# Changing a minibinder for a Bacteroidota four helix bundle protein

The target is a four helix bundle protein from Bacteroidota.

Target sequence: MNTYKNLEIYQLAFSLSIKIYRLNISLPQYIFLKQGNWLRWSSIKIKDLIIEGCSKDNDEKDLIRFLTIADSLCNEIILQLKKINTNNYGKKSVHDLIISYRNLKKKIENTIEKIEKRKDEPVIPFFNPTLKGWATQGWKTQAAT

Starting binder: SLKKVKKDFAEILRSFEEFMEKLDELIENGADEDDAFKAADDFNKRFDKMFDKLLKDLRKVKK

In silico complex, binder last:
Amino acid sequence: MNTYKNLEIYQLAFSLSIKIYRLNISLPQYIFLKQGNWLRWSSIKIKDLIIEGCSKDNDEKDLIRFLTIADSLCNEIILQLKKINTNNYGKKSVHDLIISYRNLKKKIENTIEKIEKRKDEPVIPFFNPTLKGWATQGWKTQAAT
Amino acid sequence: SLKKVKKDFAEILRSFEEFMEKLDELIENGADEDDAFKAADDFNKRFDKMFDKLLKDLRKVKK
Repeated sequence: MNTYKNLEIYQLAFSLSIKIYRLNISLPQYIFLKQGNWLRWSSIKIKDLIIEGCSKDNDEKDLIRFLTIADSLCNEIILQLKKINTNNYGKKSVHDLIISYRNLKKKIENTIEKIEKRKDEPVIPFFNPTLKGWATQGWKTQAAT
Repeated sequence: SLKKVKKDFAEILRSFEEFMEKLDELIENGADEDDAFKAADDFNKRFDKMFDKLLKDLRKVKK
């Protein structure tokens, strides 16, 4: 219920959305309108997913589903930041954001793992293929194209 | 169902690719700054609608 005590995850997602906006101000207008637009939109939706997942009407299984989508959006942000970094080689703020989103992603995944361990201790990815498949395999492939 | 949720998310990602292509076309065709900002705004409204559908379908998943 009060997985909103994952306040750290929400606060980090919110803080990163502000840093995305600040990065965007420094981008060429063409990038600001293209990749930047997606970055601004998706970074806000990550925190929205965390809040919706923490709704009092949701159980822990519901929360996992929302967090899985948030994790997938983190992947998409990292991919787009890497593309921007290729064109802006050596820029520290883009590197720092990639690292920060990897950290947020790890915190989300740790939260999911803690919930799954309490329920029934399956370490076998096959027992949780939907979770891993959602976040990494199918969604990622579609995004790359 | 989870199948619907996966489809909803995939459609958002595909729509993002459409957006990127549309912006490229506008710029190649000499669209001015106002046209480019309007196109981005229109796509963000589409993204918001698609996200609302994703949230609706997420809320409907029973377990």

Nothing here is measured: the structures and outcomes are all computed predictions.

## F to Y at position 19

Would this change loosen the binder's grip? No, the predicted grip tightens. F19, in the binder's first helix, rests against target L33, K34 and N37. Y19 keeps L33 and N37, and its hydroxyl probably explains the gain by hydrogen-bonding to the L33 backbone. This design becomes the reference for comparison.

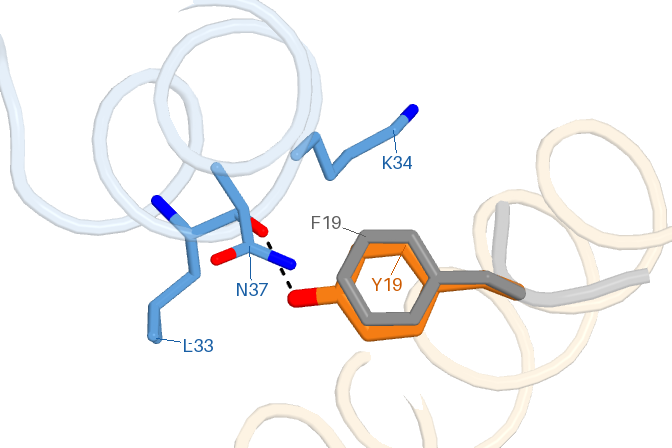
F to Y at position 19 (old side chain gray, new orange), with target L33, K34 and N37 in blue. Throughout, dashed lines are the polar contacts of just the one model drawn; a bond that most other predictions lack is treated as absent in the text.

## I to A at position 12

Is predicted binding lower or higher afterward? Much lower. I12, in the first helix, lies against target W38 and W41. A12 holds neither, and the binder shifts, suggesting that these rings need a bulkier hydrophobic partner. The reference stays.

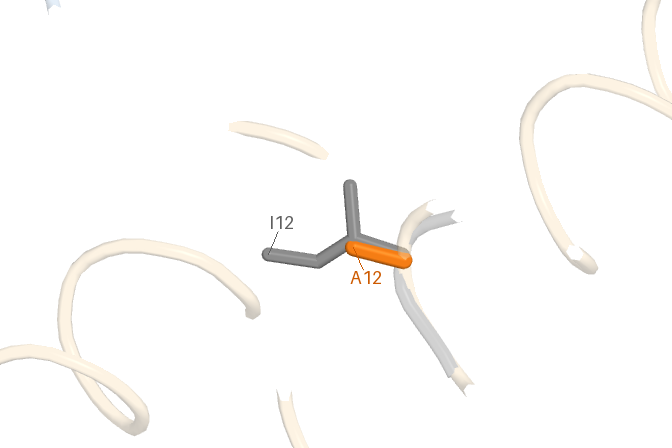
I to A at position 12, with the old binder overlaid on the new pose.

## R to L at position 59

Is this expected to enhance or reduce affinity? It is expected to reduce it. R59, in the second helix, forms a salt bridge with target E52. L59 touches target F66 instead, apparently a poor trade for the charge pair. The change is dropped.

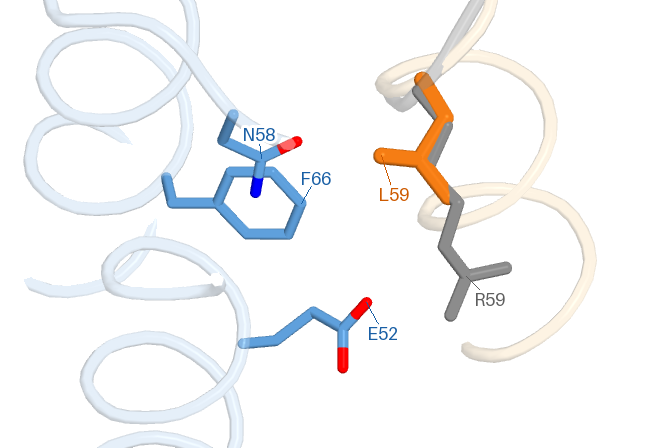
R to L at position 59, with target E52, N58 and F66.

## V to Q at position 61

Does this make the complex less stable? No, predicted stability is about the same. Both side chains lean on target R65 from the second helix. Binder K62 gains a hydrogen bond to the target's D57 backbone, without evident benefit. V61 stays.

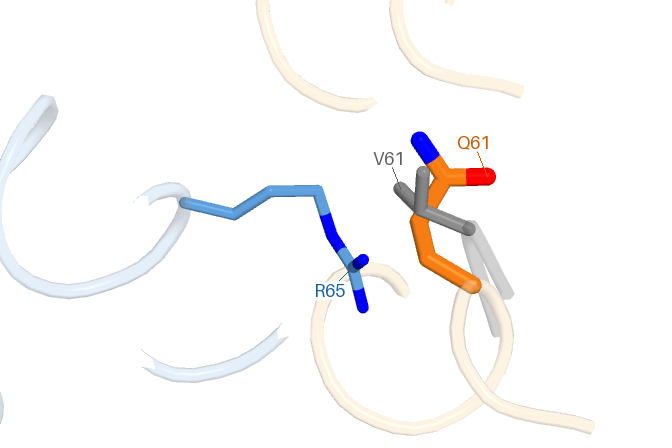
V to Q at position 61, with target R65.

## F to N at position 16 and A to M at position 40

True or false: this pair strengthens binding. True, predicted binding improves. In the first helix, N16 keeps F16's contact with target W38 but loses Q80. In the second, A40 only grazes target L33 and N37, while the longer M40 settles against them. Better filling may help, though neither change is tested alone. Both join Y19 in the new reference.

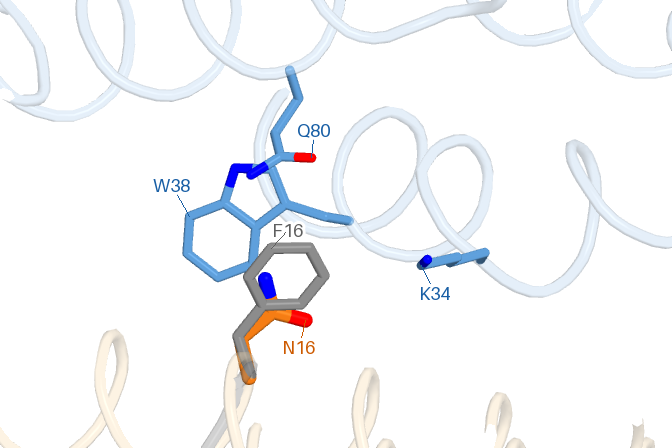
F to N at position 16, with target K34, W38 and Q80.

## L to I at positions 2 and 58

Would these changes cost the binder any grip? No, the modelled grip stays much the same. Near the binder's N-terminus, I2 loses L2's faint contact with target R65 and I124. In the second helix, I58 keeps target F66 but loses R65 and I69. Neither change is kept.

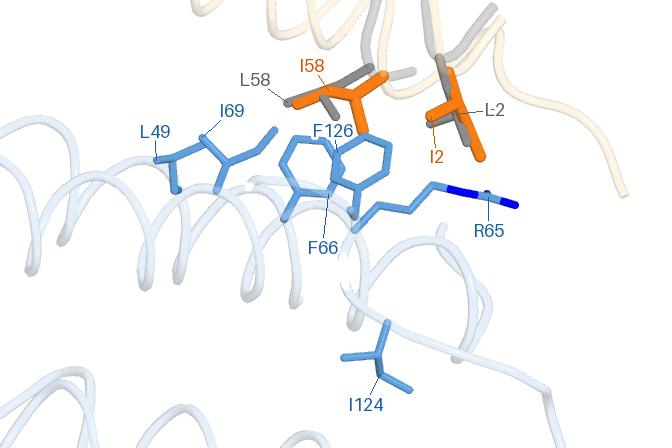
L to I at positions 2 and 58, with target L49, R65, F66, I69, I124 and F126.

## E to D at position 11

Does predicted binding fall or rise? Neither; it is essentially the same. This first-helix position has no lasting target contact with either side chain, and the charge is preserved. E11 remains.

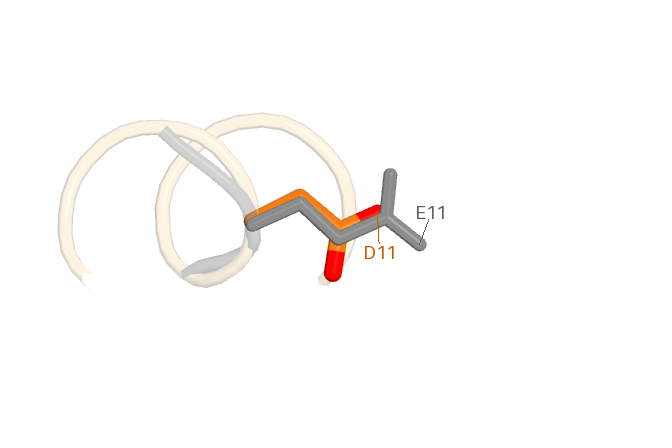
E to D at position 11, with no target residue near enough to draw.

## L to A at position 13 and F to Y at position 51

Should this pair enhance or reduce affinity? A large reduction is expected. Binder L13 touches target W38 and E76, and F51 nestles among W41, K45, D48 and L49. Afterward the binder sits differently, with A13 making no steady contact and Y51 meeting target L33. Lost bulk, the added hydroxyl or both could be responsible. The reference stands.

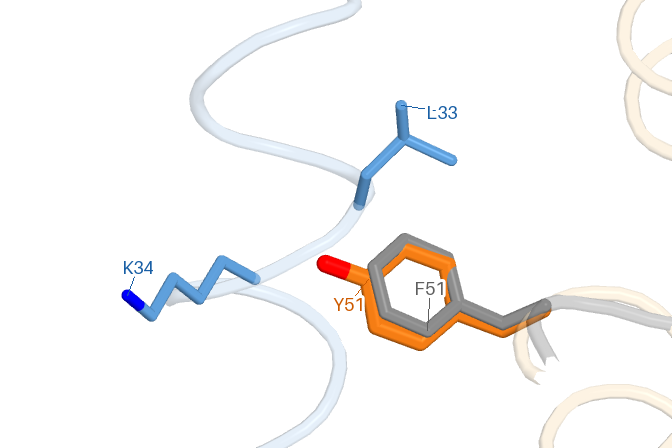
F to Y at position 51, with target L33 and K34 and the old binder overlaid on the new pose.

## L to I at position 58 and K to D at position 63

Is the association less stable with this pair? No, its computed stability hardly moves. Binder I58 again keeps only target F66. At the binder's tip, K63 has no steady partner, whereas D63 forms salt bridges with target K61 and R65. These bring no net gain, and neither change is adopted.

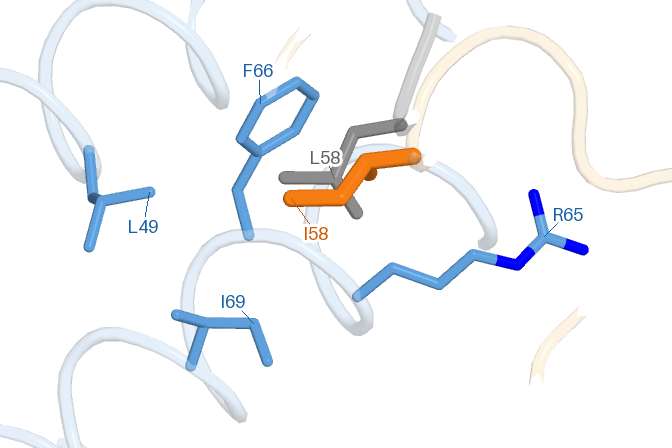
L to I at position 58, with target L49, R65, F66 and I69.

## L to I at position 2

True or false: this change alone strengthens binding. False; predicted binding is essentially unchanged. Binder I2 now touches target T145 instead of brushing R65 and I124. It has no such contact in the earlier pair, so this one may be incidental. L2 stays.

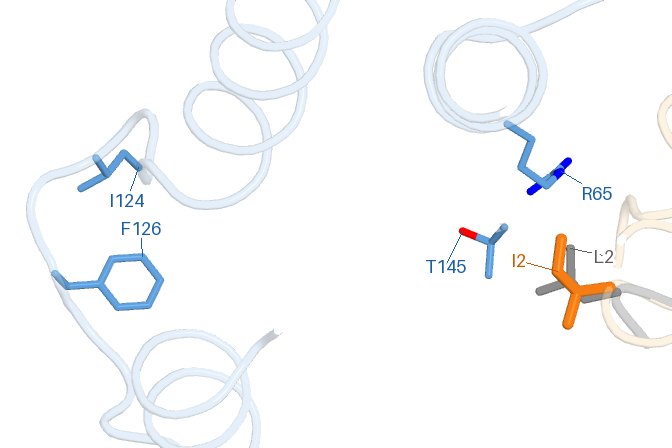
L to I at position 2, with target R65, I124, F126 and T145.

## E to R at position 33 and K to R at position 56

Would this design lose grip? No, the predicted grip is similar. Binder R33 loses E33's hydrogen bond to target Q29 but still rests against it, so that bond seems dispensable. Position 56, also in the second helix, has no steady target contact either way. The reference is unchanged.

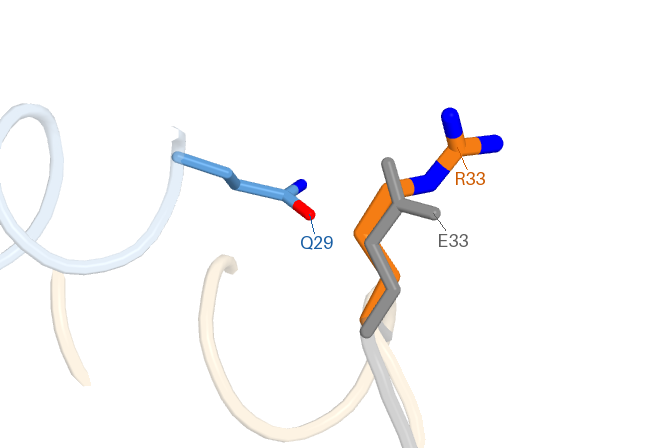
E to R at position 33, with target Q29.

## L to V at position 2

Is modelled binding lower or higher with V2? Neither, to any real extent. The shorter side chain gives up binder L2's marginal contact with target R65 and I124, again suggesting that this position contributes little. L2 is retained.

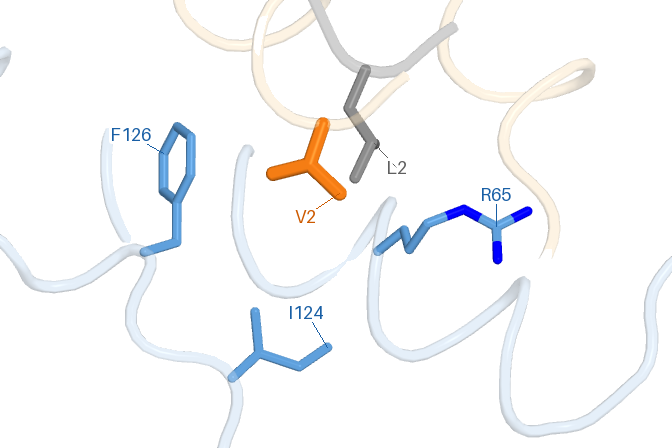
L to V at position 2, with target R65, I124 and F126.

## F to W at position 47 and F to Y at position 51

Is this pair expected to raise or reduce affinity? To reduce it sharply. In the second helix, W47 adds target N37 and W38 to F47's contact with W41. Y51 keeps target W41, K45 and L49 but loses D48. The contacts alone do not explain so large a drop. Y51 appears in both sharply weakened pairs, making it a suspect, but it is never tested alone. Both changes are dropped.

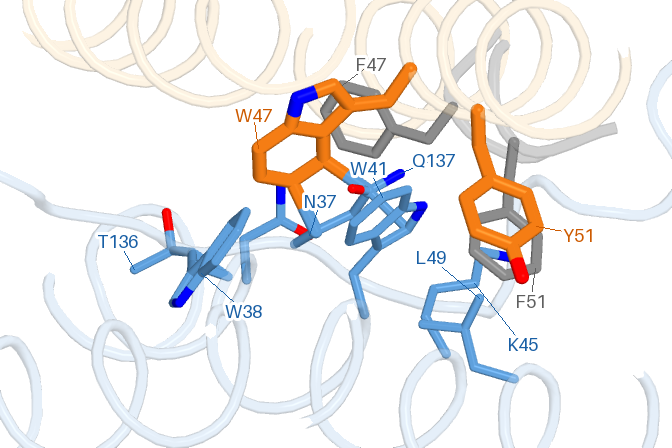
F to W at position 47 and F to Y at position 51, with target N37, W38, W41, K45, L49, T136 and Q137.

## M to E at position 20

Does this destabilize the complex? No, predicted stability is about equal. From the first helix, both side chains lie against target K34. Although E20 brings an opposite charge, no salt bridge appears. M20 stays.

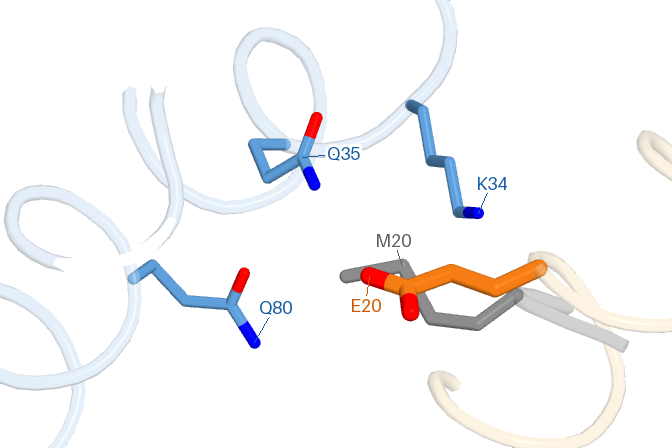
M to E at position 20, with target K34, Q35 and Q80.

## K to D at position 63

True or false: this change by itself improves binding. False; computed binding is about the same. Neither side chain holds the target steadily, so the earlier salt bridges from the binder's tip look unreliable. K63 remains.

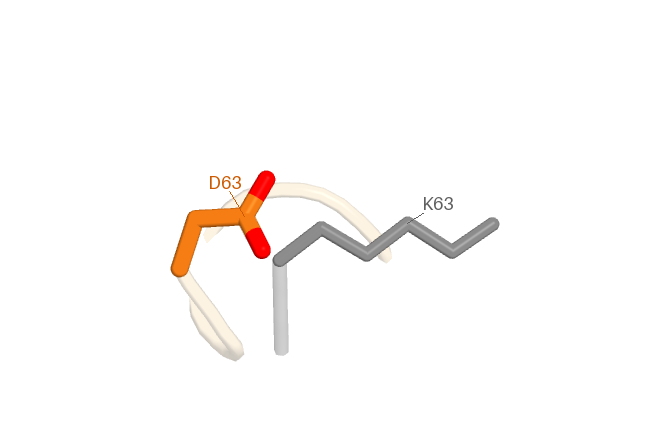
K to D at position 63, with no target residue near enough to draw.

## L to K at position 54

Would the binder lose grip with K54? Yes, the predicted grip loosens. L54, in the second helix, only skims target I69, and K54 has no steady contact. Although new contacts form elsewhere, binder F9 loses target I69, Y19 stops resting on L33, and F51 loses D48. A charge here may disturb the hydrophobic packing that positions the helices. The reference holds.

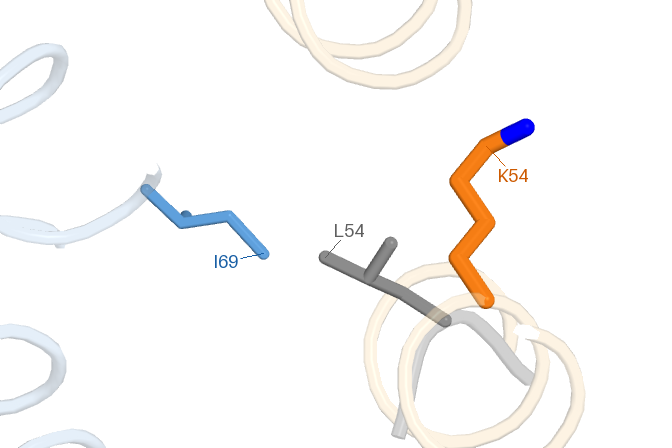
L to K at position 54, with target I69.

## V to Q at position 61, on the current reference

Is predicted binding lower or higher in this setting? Neither. Binder Q61 touches target R65 as V61 does, and a new backbone hydrogen bond between binder L58 and target R65 makes no clear difference. V61 is kept.

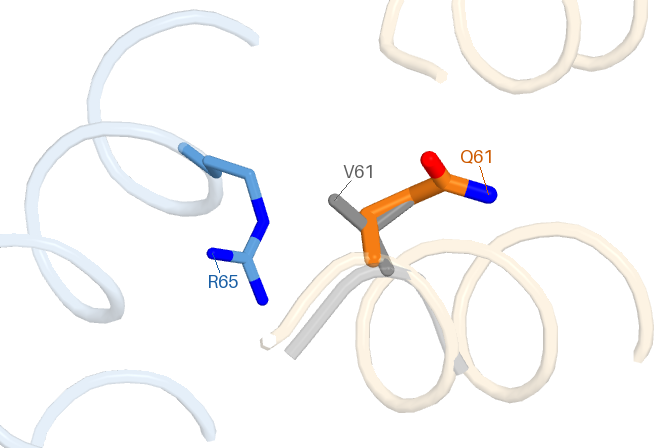
V to Q at position 61, with target R65.

## What the predictions favor

Which design is best overall? The one carrying Y19, N16 and M40, which is predicted to bind far better than the starting binder.

Final binder: SLKKVKKDFAEILRSNEEYMEKLDELIENGADEDDAFKAMDDFNKRFDKMFDKLLKDLRKVKK

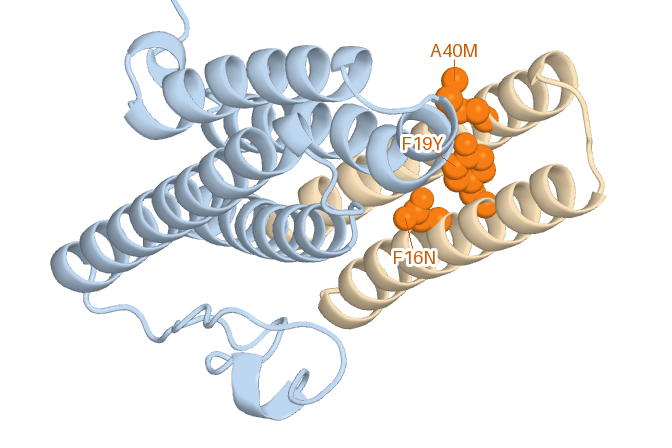
The final complex, with the target pale blue, the binder pale orange and the changed side chains as orange spheres.

What does this target want? The predictions favor a hydrophobic binder face with well-placed polar partners. Target W38 and W41 are best met by a sizeable nonpolar side chain at binder position 12, with L13, F47 and F51 alongside. Around target L33 and N37, the favored residues are Y19, with its hydrogen bond, and M40, introduced together with the small, polar N16. Target E52 appears to want a positive partner at binder position 59, and position 54 fares better with L than K.

Binder F9 on target I69, S72 and L73 also belongs to the modelled interface, as do salt bridges from binder D24 and D48 to target K34 and K45, though these go untested. Binder positions 2, 11, 20, 33, 56, 58, 61 and 63 tolerate the changes tried.

The predictions argue against shrinking I12, removing the charge at 59, adding one at 54, or combining Y51 with A13 or W47. Extra contacts near the binder's ends bring no predicted gain.